The binder covered a mixed surface on a bacterial peptidase M15A C-terminal domain-containing protein. A largely helical stretch of this target, Glu33 to Ile45, lay alongside strand residues including Tyr77, Asn79, Asp106 and Trp138, and a helix ending at Ala90 and Val91. All structures and binding outcomes described here came from computation rather than measurement.

Target sequence: MNKNTLIALSVVAAEAVVPLDAKEAASHFTIRELTHSATARRLGIDNTPPPQAVEAMYRLINDVLEPARIQYGSPIYVNSGYRCKALNKAVGGAERSYHLAGRAADLTTGSIEGNRRLYEILCTLPHRELILERGGIWIHVAW

Starting minibinder, 66 residues: MRRFKRYSEMTPEDFAELVRAIIEEVRSGRMSPRDAERAYHEMIIGGAVDAQPDYFLRALEEVLRE

The two are predicted to dock like this:
């Protein structure tokens, strides 16, 4: 492990302790995070997004998720983002889900109270779908 | 056992038992809270019926507060 890797790991570890500027917190949404799936891993499904979905995910991040993260001021976690066709079928997603296009994410803050506050923030941002699911357990947002 | 019940085929009782097991895995350190939340999420959108929707999130909050 080189010094740059050690520094990066220290910054990640210190994120819960050291009050760094909002820039590091604001950069926590990645294509990898939006494509992660426990079901895909369990079933051996390749959930690599095509270029058009990657472009849509960047628009989602830039226009919705990052502004919401900045306003919320604390971590926002992605439970589900892009789903390829096989994955969407496996999780029982709608046939025409925005997740298939990379335009949607299911989000949580880790608490019902935080999810409700995040929902209010998302109401002020661009969206075609915005749903506070199952009494606030997660949020579905799509552009 | 080789047969895996589809998420949509789980009874509310099946799901409640699984959720309790997941929370215990987190409590013991064998599963991260993030992995637990992702697994729960995919089961729910896959059609599992959660008769006690507050329980999972509340239990997870308690574990994290420890």
């Amino acid at each position: 492990m080189n010094k740059n890797t050690l520094i990066a790991l220290s910054v990640v570890a210190a994120e819960a302790v050291v009050p760094l500027d909002a820039k590091e917190a604001a950069s926590h949404f990645t294509i990898r995070e939006l494509t992660h799936s426990a079901t895909a891993r369990r079933l051996g499904i390749d959930n690599t997004p095509p270029p058009q979905a990657v472009e849509a995910m960047y628009r989602l991040i830039n226009d919705v998720l990052e502004p919401a993260r900045i306003q919320y001021g604390s971590p926002i976690y992605v439970n589900s983002g892009y789903r390829c066709k096989a994955l969407n079928k496996a999780v029982g997603g709608a046939e025409r889900s925005y997740h298939l296009a990379g335009r949607a994410a299911d989000l949580t803050t880790g608490s019902i109270e935080g999810n409700r506050r995040l929902y209010e923030i998302l109401c002020t941002l661009p969206h075609r779908e915005l749903i506070l699911e199952r009494g606030g357990i997660w949020i579905h947002v799509a552009w | 056992m080789r047969r895996f019940k589809r998420y949509s085929e789980m009874t509310p009782e099946d799901f409640a038992e699984l959720v309790r097991a997941i929370i215990e895995e987190v409590r013991s350190g064998r599963m991260s809270p993030r992995d637990a939340e992702r697994a729960y999420h995919e089961m729910i959108i896959g059609g599992a019926v959660d008769a006690q929707p507050d329980y999972f999130l509340r239990a997870l909050e308690e574990v994290l507060r420890e």

Each variant was made from the best design at that point, called the parent sequence. Below, target residues are labelled as such, and all others belong to the binder.

## Variant 1: p.Arg30Glu

Arg30 lay in a loop of the starting design, which could not be placed reliably on the target. With p.Arg30Glu, predicted association was favored over the start, and the change was carried forward. Glu30 made no lasting target contact, so the charge reversal may have acted indirectly, through the loop or overall electrostatics.

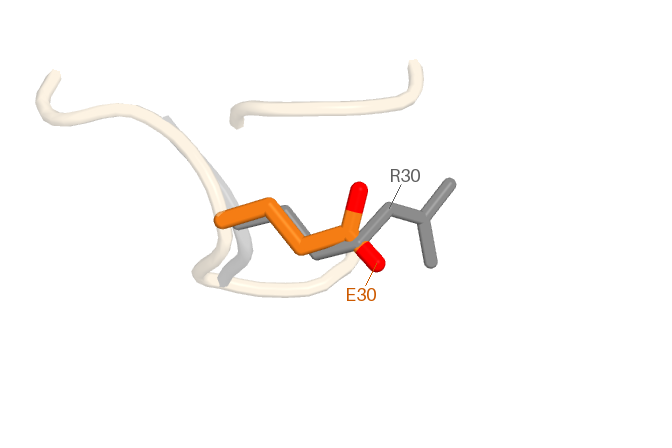
The p.Arg30Glu site, with the old binder laid onto the new pose, the old side chain gray and the new orange; target residues, blue elsewhere, are too distant to appear. Here and below, any dashes link polar atoms that lie close in one sampled model; only those that persist from model to model count as bonds in the text.

## Variant 2: p.Glu37Arg + p.Glu61Phe

Neither Glu37 in helix 2 nor Glu61 in helix 3 consistently touched the target. The pair registered as a predicted regression from the parent sequence. No dependable binding mode remained, a result the earlier contacts did not explain.

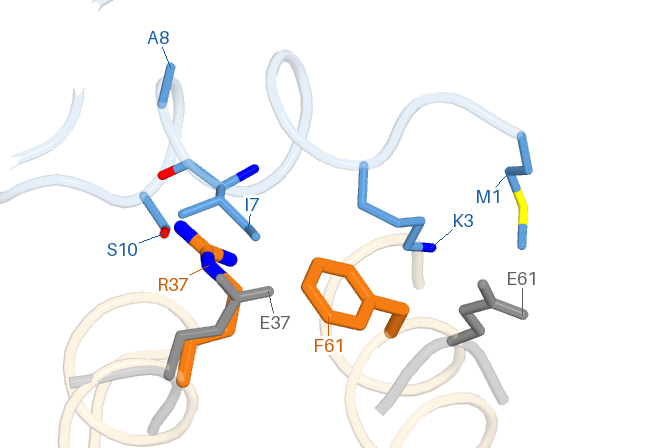
Changes p.Glu37Arg + p.Glu61Phe laid onto the earlier pose, with target Met1, Lys3 and Ile7.

## Variant 3: p.Ala39Glu

Ala39, in helix 2, only grazed target Ala38. As for p.Ala39Glu, it left modelled binding about the same and was not retained. Glu39 rested against target Ala38 and Arg42 and formed a salt bridge with the latter, as did Glu25. In the shifted pose Ile44 reached target Trp138, but Tyr7 lost its hold on target Arg42, suggesting that gains and losses cancelled.

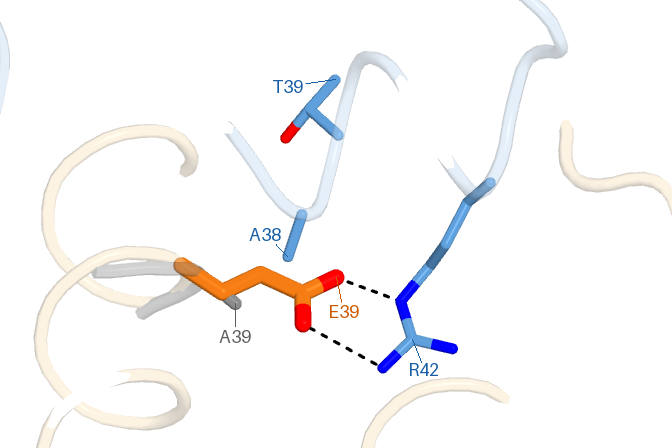
Change p.Ala39Glu with target Ala38, Thr39 and Arg42.

## Variant 4: p.Tyr7Phe + p.Ile45Glu

The loop residue Tyr7 hydrogen-bonded to target Thr39 and Arg42 and packed against both and target Val91. Ile45, in helix 2, lay against target Val91 and Trp138. Together the changes appeared to impair predicted binding severely, leaving no reliable pose. Removing the hydroxyl or placing a carboxylate against nonpolar side chains could each have been responsible.

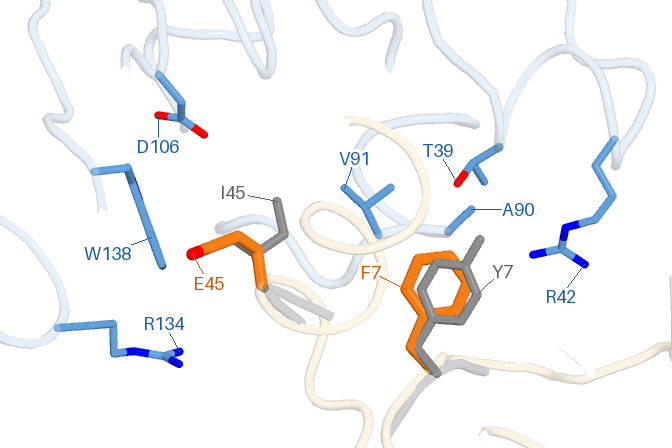
Changes p.Tyr7Phe + p.Ile45Glu laid onto the earlier pose, with target Thr39, Arg42, Val91 and Trp138.

## Variant 5: p.Leu18Phe + p.Pro33Ile

Leu18 in helix 1 leaned on target Arg42, while Pro33 in helix 2 had no regular partner. In the double variant, computed binding was essentially preserved, and the parent sequence stayed. Phe18 met the same arginine, apparently filling the same role, and Ile33 remained free. The binder shifted, bringing Ile44, Ala51 and Pro53 against target Trp138, Arg134 and Ile137, respectively, without net benefit.

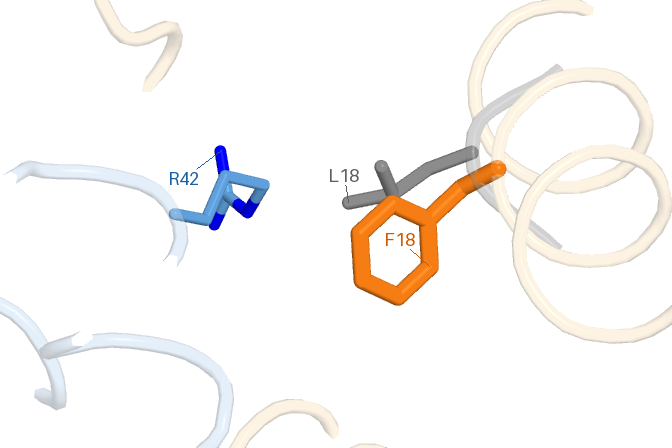
Change p.Leu18Phe with target Arg42.

## Variant 6: p.His41Gln + p.Ile45Val

His41, in helix 2, sat against target Asn79, Asp106 and Trp138 and hydrogen-bonded to the aspartate; Ile45 covered target Val91 and Trp138. For the binder carrying both changes, predicted association was strongly disfavored. Its placement became uncertain, perhaps because glutamine lacked the flat imidazole ring, valine lacked the reach of isoleucine, or both.

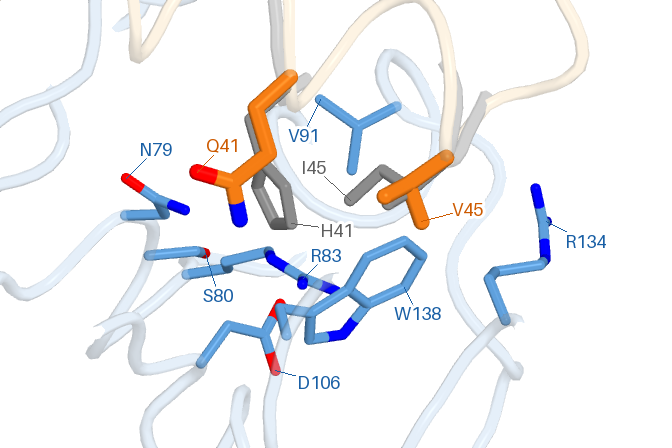
Changes p.His41Gln + p.Ile45Val laid onto the earlier pose, with target Asn79, Val91, Asp106 and Trp138.

## Variant 7: p.Arg34Lys + p.Glu42Asp

In helix 2, Arg34 lay on target Tyr77 and hydrogen-bonded to target Asn79 and the backbone of target Val78. Glu42 hydrogen-bonded to target Ser37 and Thr39, including the latter's backbone, and touched target Val91. The result was a large predicted regression, with no trustworthy pose. Both charges were conserved, which suggested that side-chain length or hydrogen-bond geometry mattered at one or both positions.

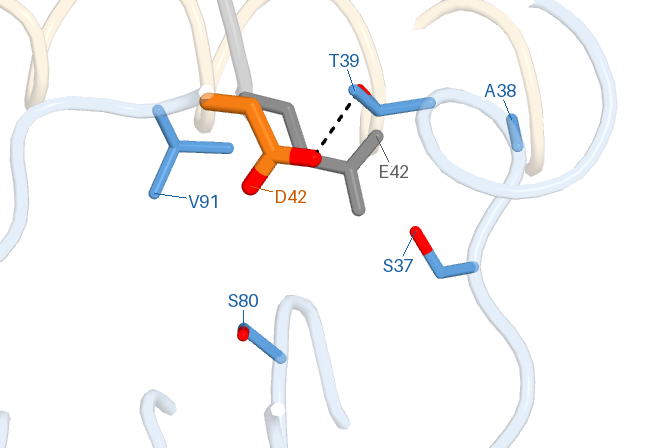
Change p.Glu42Asp with target Ser37, Thr39 and Val91.

## Variant 8: p.Gly46Phe

Gly46, at the end of helix 2, shared a backbone-to-backbone hydrogen bond with target Val91. Phenylalanine here hurt modelled binding, and the complex was no longer well defined. A bulky ring probably obstructed the close approach of the two main chains that glycine allowed.

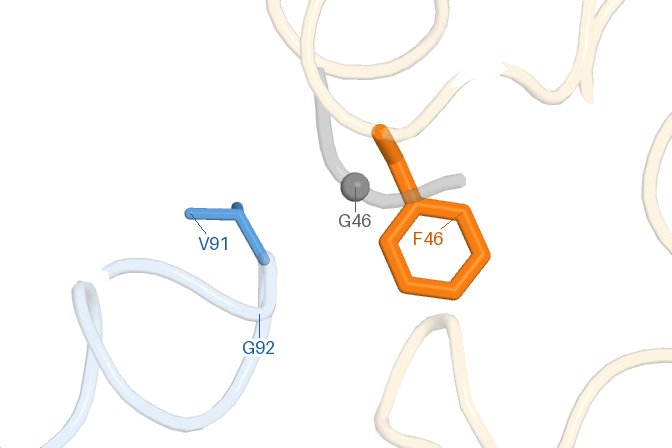
Change p.Gly46Phe with target Val91 and Gly92.

## Variant 9: p.Tyr40Arg

Tyr40 belonged to helix 2 but had no persistent target contact. The change appeared to improve predicted binding greatly and joined the parent sequence. Arg40 had no steady partner either, although Ile44 now met target Trp138 and Arg6 no longer lay near the like charge of target Lys89. Reduced repulsion may have helped, but the Ile44 contact had arisen before without benefit, and the size of the gain remained unexplained.

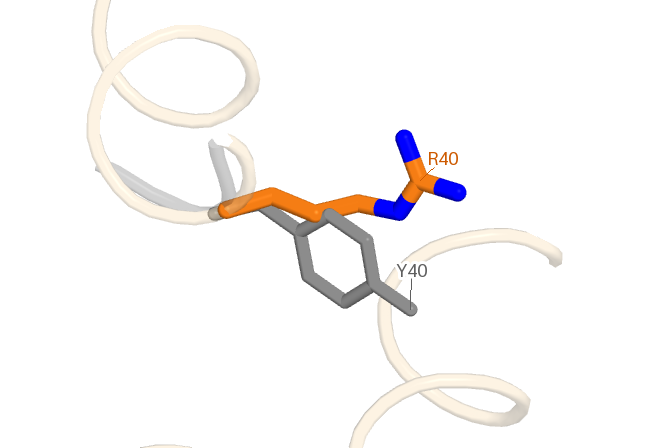
Change p.Tyr40Arg, with no target residue near enough to be drawn.

## Variant 10: p.His41Leu

His41, which contacted target Asn79, Asp106 and Trp138, was now changed alone. Computed binding was sharply diminished, and no convincing pose emerged. Leucine could offer nonpolar packing but no side-chain hydrogen bond to target Asp106, so this site seemed to need the polarity or shape of histidine.

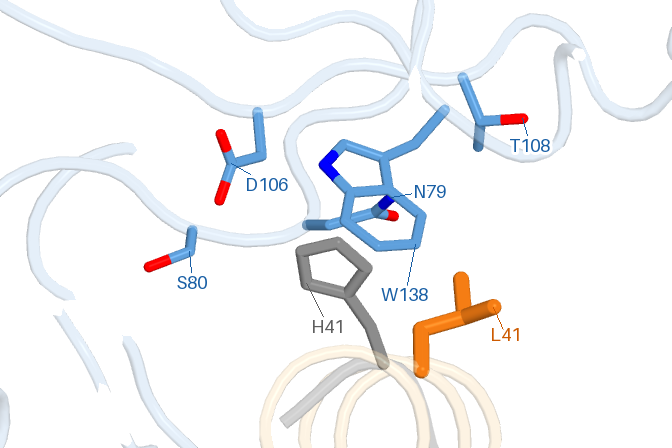
Change p.His41Leu with target Asn79, Asp106 and Trp138.

## Variant 11: p.Asp14Glu + p.Pro53Leu

Asp14 in helix 1 and Pro53 in helix 3 both lacked stable target contacts. With both replaced, predicted association was favored over the parent sequence, and the pair was kept. Neither new residue engaged the target, but Arg38 gained a salt bridge to target Glu33 while Ile45 left target Trp138. Glutamate and leucine generally suit helices better than aspartate and proline, so either may have steadied the fold.

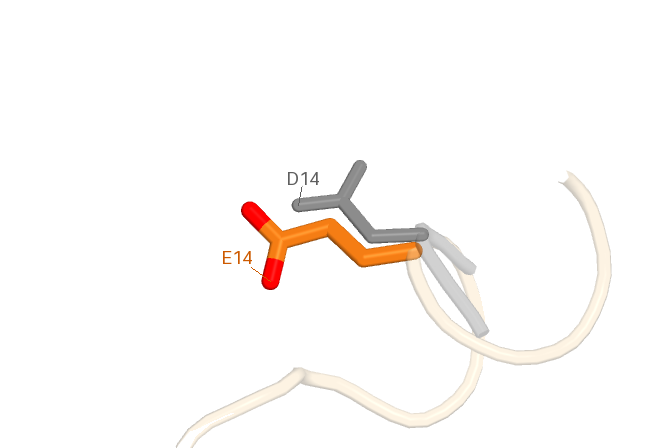
Change p.Asp14Glu, with the old binder laid onto the new pose and no target residue close enough to show.

## Variant 12: p.Ala39Glu + p.Ile44Thr

Ala39 brushed target Ala38, and Ile44, also in helix 2, rested on target Trp138. This combination marked a steep predicted regression. Glu39 again paired with target Arg42, while Thr44 kept the tryptophan contact and added a backbone hydrogen bond to target Arg134. The binder moved, separating Tyr7 from target Arg42 and Arg38 from target Glu33. Since p.Ala39Glu alone had been neutral, the smaller, more polar threonine was the likelier cause, although the parent sequence had since changed.

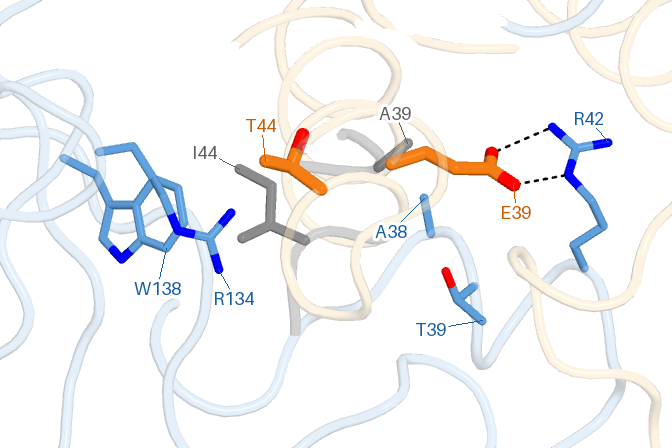
Changes p.Ala39Glu + p.Ile44Thr, with the old binder laid onto the new pose, beside target Ala38, Arg42, Arg134 and Trp138.

## Variant 13: p.Glu37Leu + p.Arg40Tyr

Glu37 made glancing contact with target Asn79, and Arg40 had no fixed partner. Changing both made little difference to modelled binding, and neither change was kept. Leu37 and Tyr40 formed no lasting contacts, and a shift parted Arg38 from target Glu33 and Ile45 from target Val91. Restoring tyrosine might have been expected to undo the earlier gain; Leu37 or the intervening changes possibly compensated.

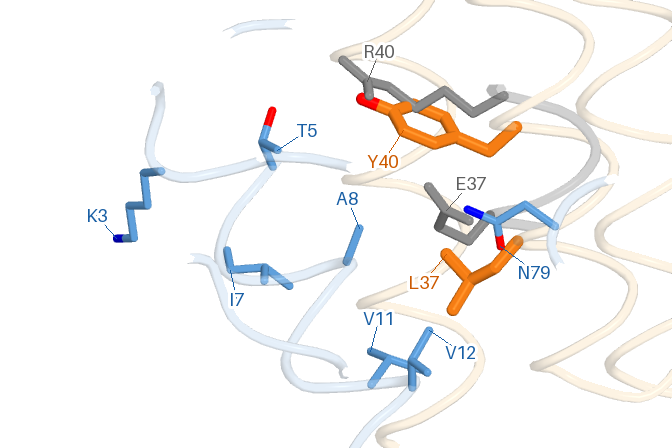
Changes p.Glu37Leu + p.Arg40Tyr with target Ile7, Val11, Val12 and Asn79.

## Variant 14: p.Gly47Ile

Gly47 lay in the loop after helix 2, without sustained target contact. Isoleucine appeared to impair predicted binding greatly. In an altered pose, the backbones of Ile44, Ile45 and Ile47 hydrogen-bonded to target Arg134, while the bridge from Arg38 to target Glu33 disappeared. The turn may have required backbone angles accessible to glycine but unfavorable for a branched residue.

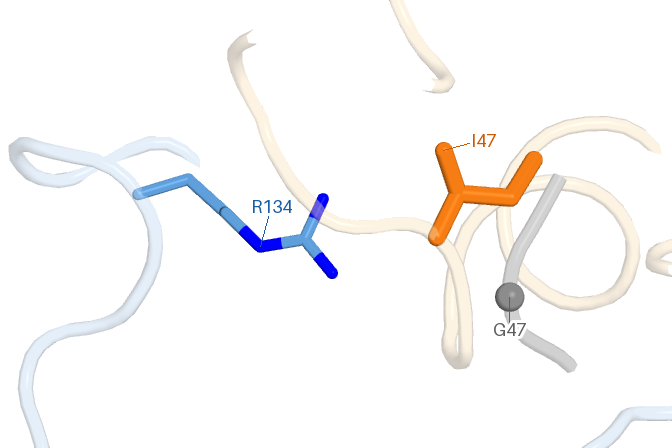
Change p.Gly47Ile with target Arg134.

## Variant 15: p.Arg34Gly + p.Leu60Val

Arg34 lay against target Tyr77, whereas Leu60 in helix 3 had no regular target contact. In this variant, computed binding was heavily diminished. Neither replacement engaged the target, and as the binder shifted, Tyr7 lost its hydrogen bond to target Thr39 and its packing against target Arg42. The lost arginine contact was a plausible cause, though glycine and valine could also have weakened their helices.

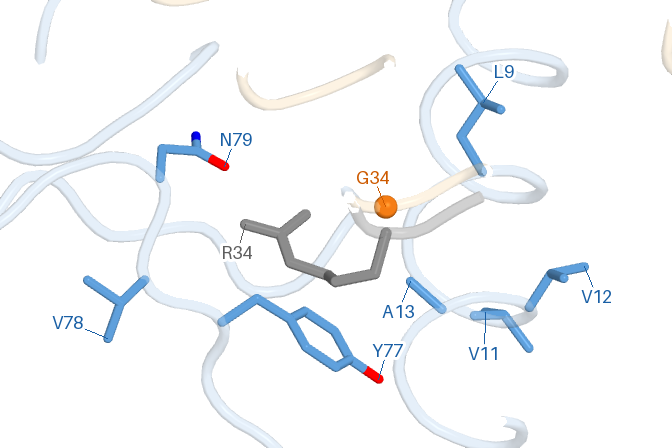
Change p.Arg34Gly with target Tyr77, Val78 and Asn79.

## Variant 16: p.Asp35Gly + p.Ile44Leu

Asp35, in helix 2, touched target His36, and Ile44 touched target Trp138. With these changes, predicted association was strongly disfavored relative to the parent sequence. Gly35 only skimmed target Ala38, while Leu44 stayed on the tryptophan. Phe4 lost target Leu43, and Tyr7 loosened its hold on target Thr39 and Arg42. A more flexible helix or a different shape at position 44 may have disturbed the fit.

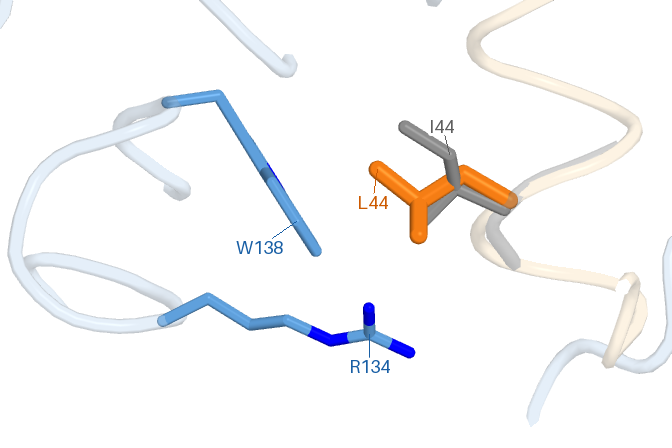
Change p.Ile44Leu with target Arg134 and Trp138.

## Variant 17: p.Arg40Leu

Arg40, still without a consistent target partner, was replaced alone. The prediction was a large regression from the parent sequence. Leu40 also found no partner, but the binder moved: Tyr7 gained contacts with target Ala90 and Val91, while Glu25 and Arg38 lost their salt bridges to target Arg41 and Glu33, respectively. Position 40 thus seemed to act indirectly, in a way its own contacts did not reveal.

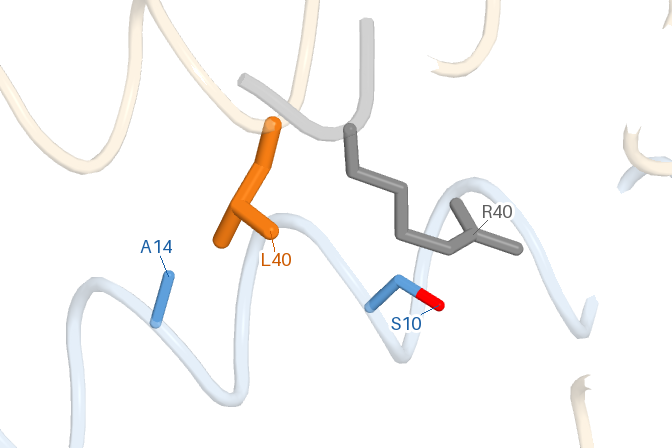
Change p.Arg40Leu, with the old binder laid onto the new pose, beside target Ser10 and Ala14.

## The resulting design

The best design carried p.Asp14Glu + p.Arg30Glu + p.Tyr40Arg + p.Pro53Leu. It was predicted to bind far better than the start, through a confidently modelled interface.

Final sequence: MRRFKRYSEMTPEEFAELVRAIIEEVRSGEMSPRDAERARHEMIIGGAVDAQLDYFLRALEEVLRE

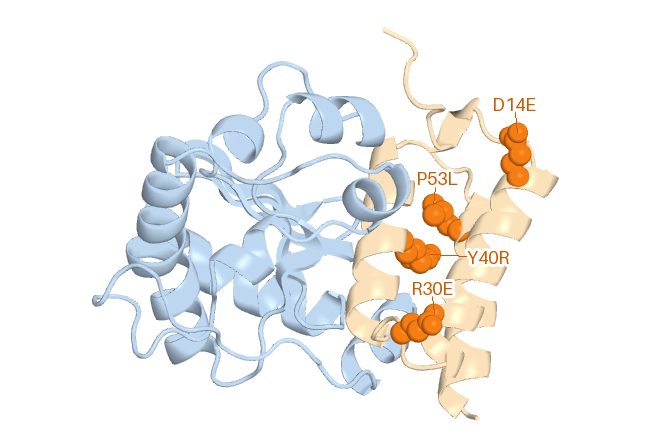
The whole final complex, with the target pale blue, the binder pale orange and side chains differing from the start as orange spheres.

The predictions favored an interface carried by helix 2. The clearest requirements were histidine at 41, hydrogen-bonded to target Asp106, and glycines at 46 and 47, where the helix ended beside target Val91. Paired changes gave less direct support for arginine at 34 against target Tyr77, aspartate at 35 against target His36, glutamate at 42 reaching target Ser37 and Thr39, and isoleucines at 44 and 45 on target Trp138 and Val91. Along the target's helical stretch, the model placed aromatic Phe4 and Tyr7, nonpolar Leu18, and salt bridges from Glu25 and Arg38.

The predictions argued against leucine at 40 or 41, bulk in place of either glycine, and combinations that shortened contacting side chains or made the isoleucine positions polar. Added contacts alone did not signal improvement. Every predicted gain left the contacting residues intact and came from positions without steady target contact, most clearly glutamate at 30 and arginine at 40.